Mutating a minibinder against an HNH nuclease domain protein

The starting design is a helical minibinder of 69 residues that lays its first and third helices against an HNH nuclease domain-containing protein from Tautonia plasticadhaerens.

Target sequence: MENHYSQIEGFPGYRVSRDGVVESCWNRQGRRGGMGDAWLPLKLIKNRCGYLGVNLHVGGQKKRRLVHQLVLESFVGPRPPGTVCCHNDGDPGNNRVANLRWDTPQANSDDILRHGRRKFGEEARSKLKEAEVLEIRRRHEEGTSMTRLGATYGVSQQMVSYIVKGLAWRHLLPTFDPLNPA

Starting design: MTIEELEAKFAEATQLTDNPELNEKNADEFMSALVDAIENGTKSEREYALILLVSFAKQLEEYAFIQEQ

This is the structural model for those sequences.
């Protein structure tokens, strides 16, 4: 049986799931304290970088923890020296263990480039998978208009234009040189 | 400062110990290495130093978040 929850070391009455949900079973309502039978999600807070955290209580003290650290430490292992948490889809709110890894700062920087996160059109770009970008380029070479491709893949004509002109998603171009990316 | 030296110093600076003097020394050495790479490094060394600077700032915010009690 696959266990979706792990108890959080050092914090009795708290657990974290593989989906990044942090829960408490401590009683807080009008009755005497202690642990109850119900597990309820904790309120999420953000650090200055936009990552999600929770307040955990132990020994009468409030202690903060980042959700991605709880998930990675509980289900993957401690942070290897020199590594950082990477969110595979680029969404700092998606703390499912499948979306997380410990990796190098370079790998994290490469992910950011791959995701193509720019202010203009960012939501449309974040919807496209790499296979869809390759398909857009292929269909455009076959004669499909940029307007039709935009409608088909749910992105603006301008985004299609950037993709087919090689101004976006450059790492997928057959001519892309990681040593000379410009 | 080589890419490998920058990596080693980043690892030391982001692996906090219970010795605050050692932590400060490691951070100072890392910052000095970043400045050297930015000012005197190859293009690759400068670019990598900027990547590490951003990652270090994020690690500092994580440490501050956890330590705020």
């Amino acid at each position: 049986m696959e266990n979706h929850y792990s108890q959080i070391e050092g914090f009795p009455g708290y657990r974290v799931s593989r989906d990044g949900v942090v829960e408490s079973c401590w009683n807080r309502q009008g009755r005497r304290g202690g642990m109850g039978d119900a597990w309820l999600p904790l309120k999420l807070i953000k650090n200055r970088c936009g990552y999600l955290g929770v307040n955990l209580h132990v020994g009468g003290q409030k202690k903060r923890r980042l959700v991605h650290q709880l998930v990675l430490e509980s289900f993957v292992g401690p942070r290897p020296p020199g590594t950082v948490c990477c969110h595979n889809d680029g969404d700092p709110g998606n703390n499912r263990v499948a979306n997380l890894r410990w990796d190098t700062p370079q790998a994290n920087s490469d992910d950011i480039l791959r995701h193509g996160r720019r202010k203009f059109g960012e939501e449309a770009r974040s919807k496209l998978k790499e296979a869809e970008v390759l398909e857009i380029r292929r269909r455009h070479e076959e004669g499909t208009s940029m307007t039709r491709l935009g409608a088909t893949y749910g992105v603006s004509q301008q985004m299609v234009s950037y993709i087919v002109k090689g101004l976006a998603w450059r790492h997928l171009l057959p001519t892309f040189d990681p040593l000379n990316p410009a | 400062m080589t890419i490998e030296e920058l990596e080693a110093k980043f690892a030391e600076a982001t692996q906090l110990t219970d010795n605050p003097e050692l932590n400060e020394k490691n951070a100072d050495e890392f910052m000095s290495a970043l400045v050297d790479a930015i000012e005197n490094g190859t293009k690759s060394e400068r670019e990598y130093a900027l990547i590490l600077l951003v990652s270090f700032a994020k690690q500092l915010e994580e440490y501050a978040f956890i330590q705020e009690q």

All structures here, and all gains, losses and neutral effects, are computed rather than measured. On binder helix 1, F10 rests against target G82, V84 and P105. On helix 3, F65 sits among target I45, N47, G53, R64 and L66. Each design is made from, and compared with, the best so far, which I call the template. Mutations are always in the binder.

The first design pairs F10I, at that helix 1 contact, with E68F, replacing a loop glutamate salt-bridged to target R64. Per the model, the pair probably lowers affinity sharply. No reliable pose emerges. Losing either the aromatic packing or the charge pair could be responsible.

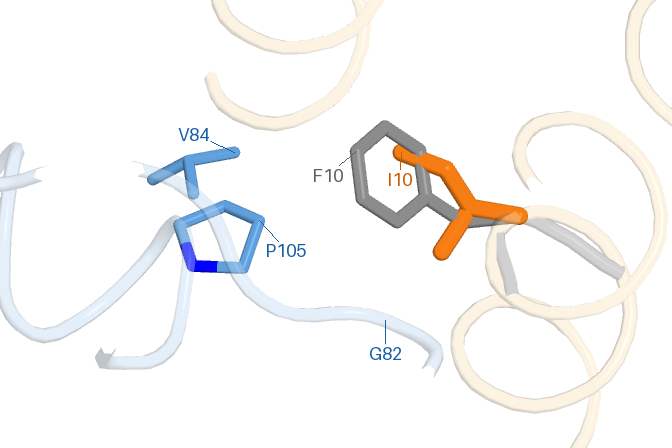
F10I overlaid on the earlier pose near target G82, V84 and P105, with the old side chain gray, the new one orange and target residues blue. Only one of the repeated predictions is pictured each time, with dashes for its possible hydrogen bonds; some don't hold up in repeat predictions, and the text doesn't count them.

Next come A57G and K58R on helix 3. A57 has no stable target contact, and K58 only grazes target Y51. Engineered into the template, they tighten predicted binding, and both are kept. The binder shifts, and R58 lies against target Y51, hydrogen bonding to it and to the backbone of target C85. Arginine's broad guanidinium group plausibly explains the gain, though G57 may contribute.

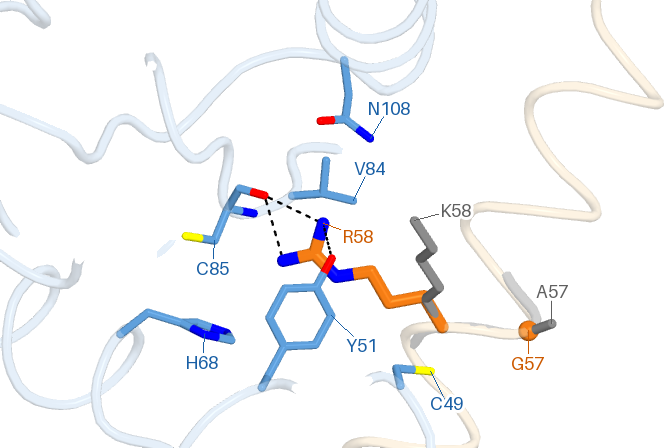
K58R and A57G with target C49, Y51, H68, V84, C85 and N108.

F65D replaces the ring nestled by target I45 and L66. Here the computed call is that binding is far down. In a shifted pose, D65 merely brushes target N47, R48 and R64. Despite the nearby arginines, this site apparently needs nonpolar bulk more than a negative charge.

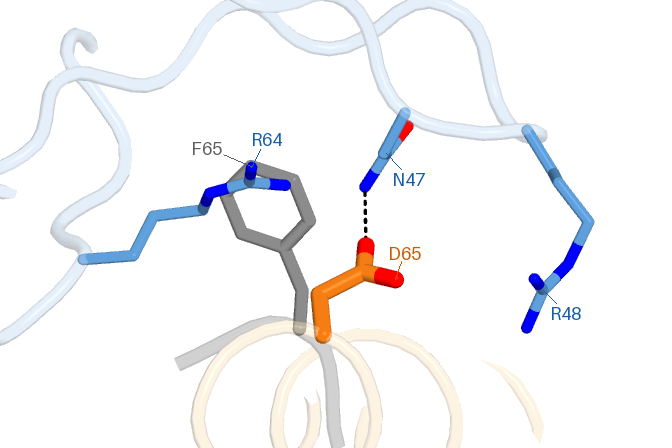
F65D near target N47, R48 and R64, with the old binder overlaid on the new pose.

The next design combines P20H, Q59E and E62Q. Loop residue P20 makes no lasting contact, Q59 touches target V84, and E62 touches target L66 and hydrogen bonds to target H68 and Q69. The model flags an affinity gain, and all three join the template. H20 reaches target R65, E59 stays on target V84, and Q62 keeps target L66 and H68 while trading Q69 for Y51. Broader packing may be the reason, but no single mutation can be credited.

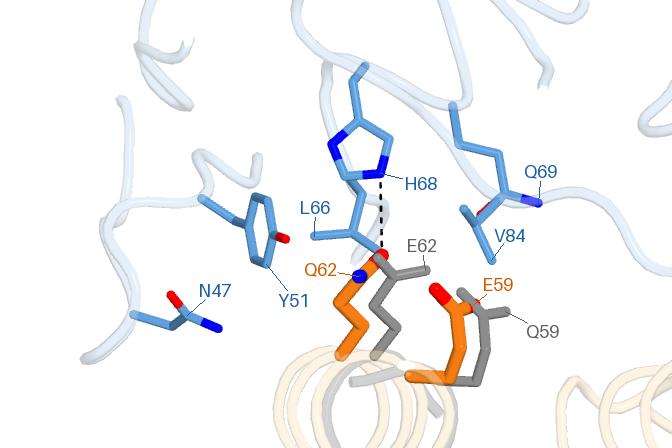
E62Q and Q59E with target N47, Y51, L66, H68, Q69 and V84.

F65Y and E68D alter the ring beside target I45 and L66 and the salt bridge to target R64. As modelled, they render the binder much less sticky. Y65 ends up against target R48, and D68 holds nothing. The site may not accommodate a hydroxyl, or aspartate may be too short for the bridge.

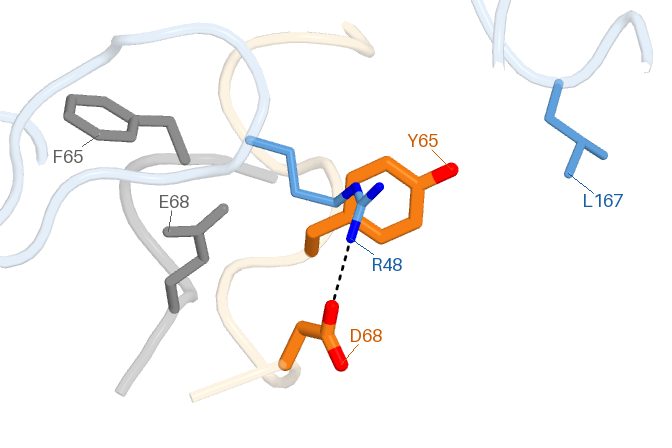
F65Y and E68D with target R48 and L167, the old binder overlaid on the new pose.

Now take F10L, E61Y and I66D. F10 sits by target V84 and P105, E61 pairs with target R48 and touches target C49, and I66 leans on target R64 and L66. The model suggests a steep drop in affinity. It cannot place this binder with confidence, perhaps because two packing contacts and a salt bridge are disturbed at once.

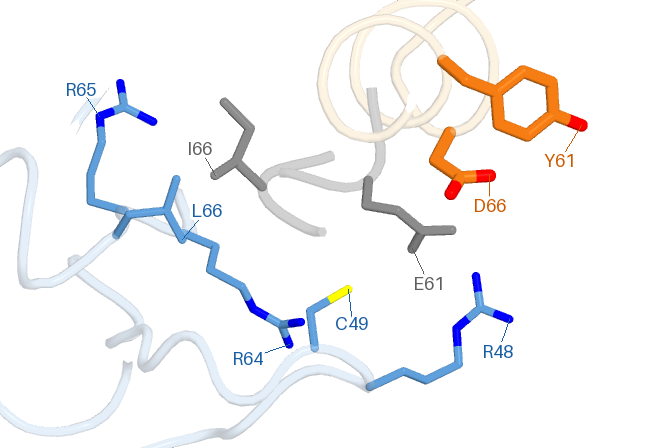
I66D and E61Y overlaid on the earlier pose near target R48, C49, R64, R65 and L66.

E4K reverses a charge on helix 1 at a position with no regular target contact. Built into the template, it tightens predicted binding and is carried forward. K4 makes no contact either, but the pose changes, bringing binder M31, V35 and I38 onto target Y162, A168 and E130, respectively. The contacts do not explain how lysine would cause that.

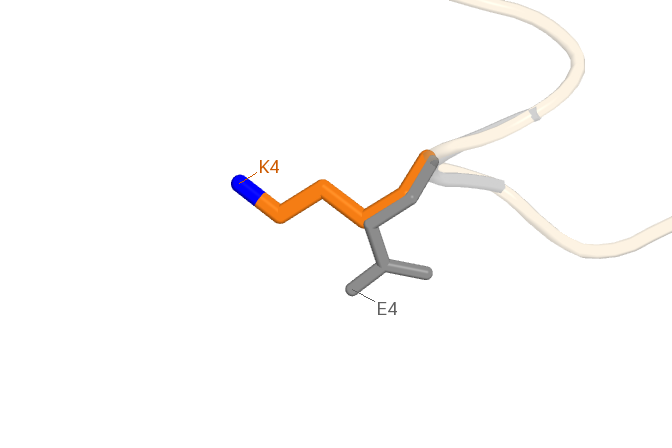
E4K, with the old binder overlaid on the new pose and no target residue close enough to draw.

E7Q and D28N turn two acids into amides. E7 on helix 1 is off the interface, and D28 on helix 2 skims target Y162. The predicted call is roughly flat, so the template stays. N28 hydrogen bonds to target T175 and binder E39 pairs with target R137, but the three packing contacts just gained disappear. That looks like an even trade.

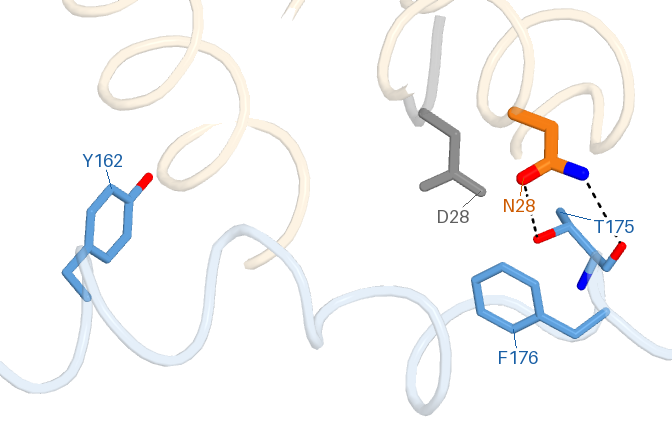
D28N with target Y162, T175 and F176.

Another design carries A11L, R46H and E59R. A11 lies against target P81, R46 lightly touches target E130, and E59 rests on target V84. The model flags a large affinity loss. With no dependable pose, the cause is a guess: leucine may crowd the target loop, or arginine at binder position 59 may repel target R79.

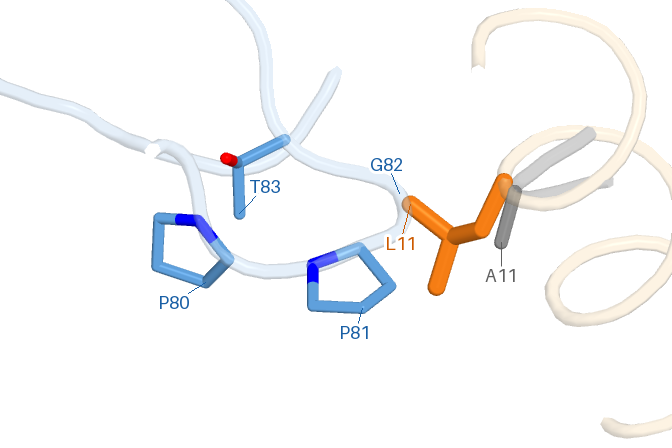
A11L overlaid on the earlier pose near target P80, P81, G82 and T83.

E24D and V35I both fall on helix 2, where E24 has no persistent partner and V35 touches target A168 and W169. In the prediction, they leave the binder about as sticky as before, and neither is kept. Neither new side chain holds a contact, which suggests the valine's packing is dispensable.

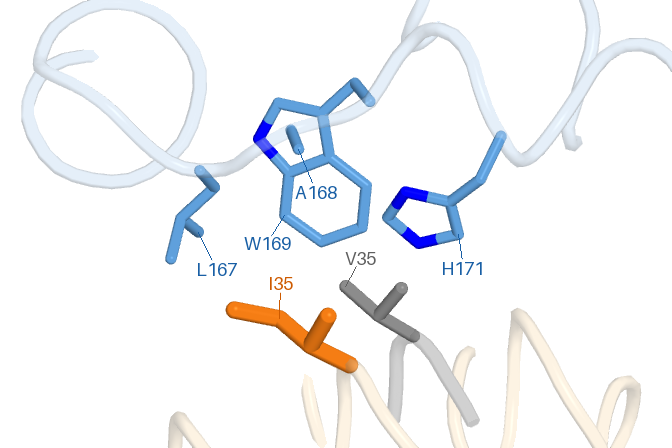
V35I with target L167, A168, W169 and H171.

Next are T17I on helix 1 and L50K on helix 3. T17 has no settled contact, while L50 lies against target L128 and K129. According to the model, the pair probably boosts affinity, and it enters the template. I17 just grazes target R79, and K50 target E130. The benefit may be indirect, since the binder resettles with T14 against target R79 and G82, hydrogen bonding to the latter's backbone.

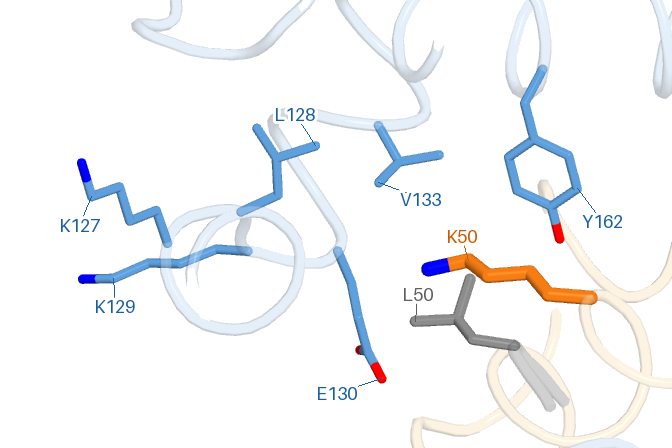
L50K with target K127, L128, K129, E130, V133 and Y162.

K4E restores the original glutamate, at a position still off the interface. Put into the template, it roughly preserves predicted binding, so K4 stays. E4 finds no partner, and binder H20 loses a hydrogen bond to target R65. Lysine therefore seems inessential in this background, despite the earlier gain.

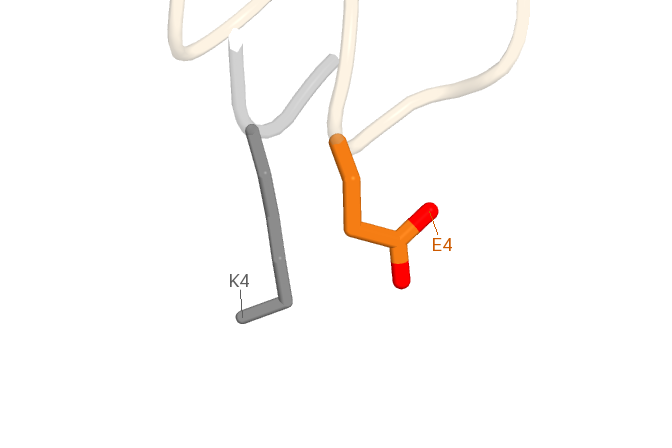
K4E, with no target residue close enough to draw.

L52V, E61Y and F65M all change helix 3. L52 touches target P105, E61 touches target C49, and F65 fills its site by target I45 and L66. The computed call is that binding is far down. V52 stays on target P105, but Y61 moves to target M146 and Q157, and M65 only brushes target T147. Loss of the phenyl anchor would fit the other position 65 results, though it is not isolated here.

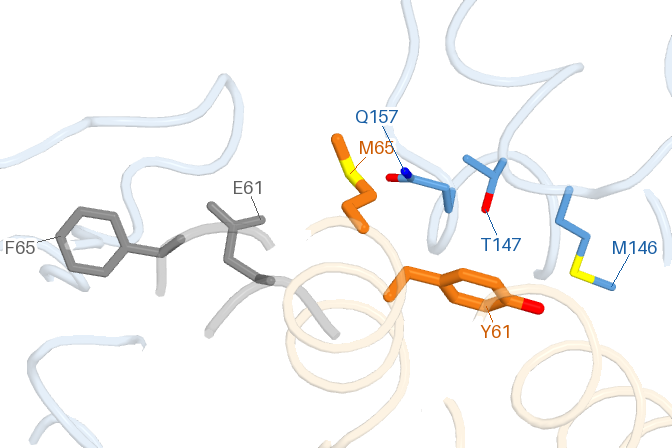
F65M and E61Y near target M146, T147 and Q157, with the old binder overlaid on the new pose.

F10T and I66M replace the ring on target G82, V84 and P105 and the branched side chain on target R64, R65 and L66. The prediction flags a major affinity loss. T10 retains only target G82, and M66 scarcely reaches target R64. Thinner packing at either site could account for it.

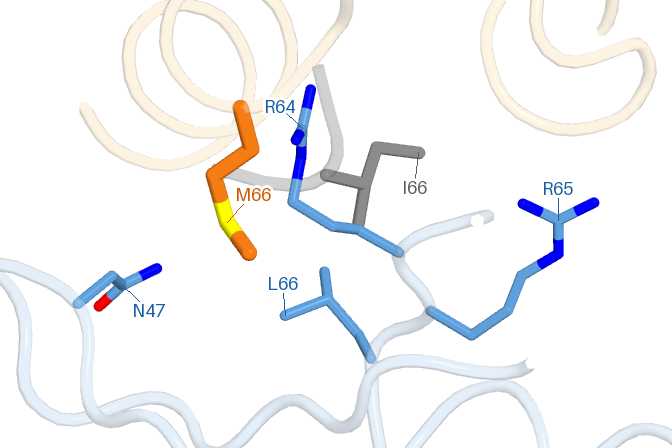
I66M with target N47, R64, R65 and L66.

I66T alone changes that same contact with target R64, R65 and L66. As modelled, it makes the binder neither much more nor much less sticky, and it is not adopted. T66 still meets target R64 and L66. Threonine is beta-branched like isoleucine, which may preserve enough of the fit.

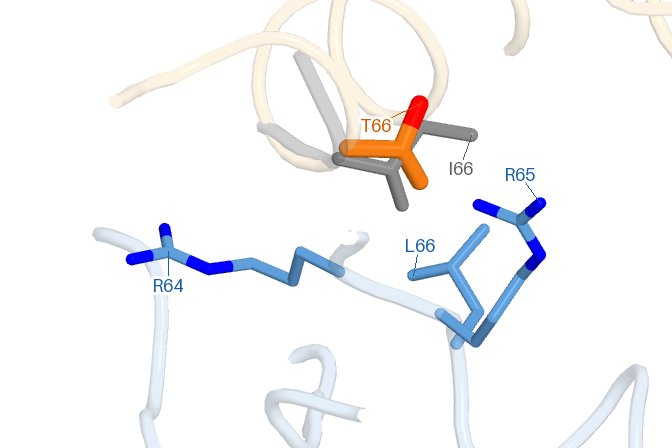
I66T near target R64, R65 and L66, with the old binder overlaid on the new pose.

The best design overall carries E4K, T17I, P20H, L50K, A57G, K58R, Q59E and E62Q. It is predicted to bind far better than the start, with a confidently modelled interface.

Final design: MTIKELEAKFAEATQLIDNHELNEKNADEFMSALVDAIENGTKSEREYAKILLVSFGRELEQYAFIQEQ

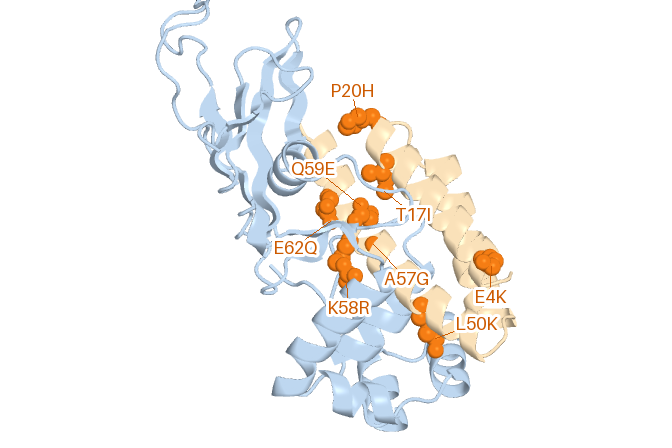
The whole final complex, with the target pale blue, the binder pale orange and side chains that differ from the start as orange spheres.

For this target, the predictions favor phenylalanine at binder position 65, in the site around target I45 and L66, and at position 10, against target V84 and P105. Every design replacing either fares far worse, though only F65D is tested alone. Position 66 accepts isoleucine or threonine. Around this packing, the favored design places acids D18 and E59 by target R79, E68 by target R64, and hydrogen-bonding Q62 and H20 by target H68 and R65. Binder R58 with G57 is also favored, although the arginine's early contacts are not evident in the final interface.

The predictions argue most clearly against aspartate at binder position 65. A bulkier residue at 11, a positive charge at 59, tyrosine at 61 and replacing E68 also look risky, but each is seen only alongside other mutations.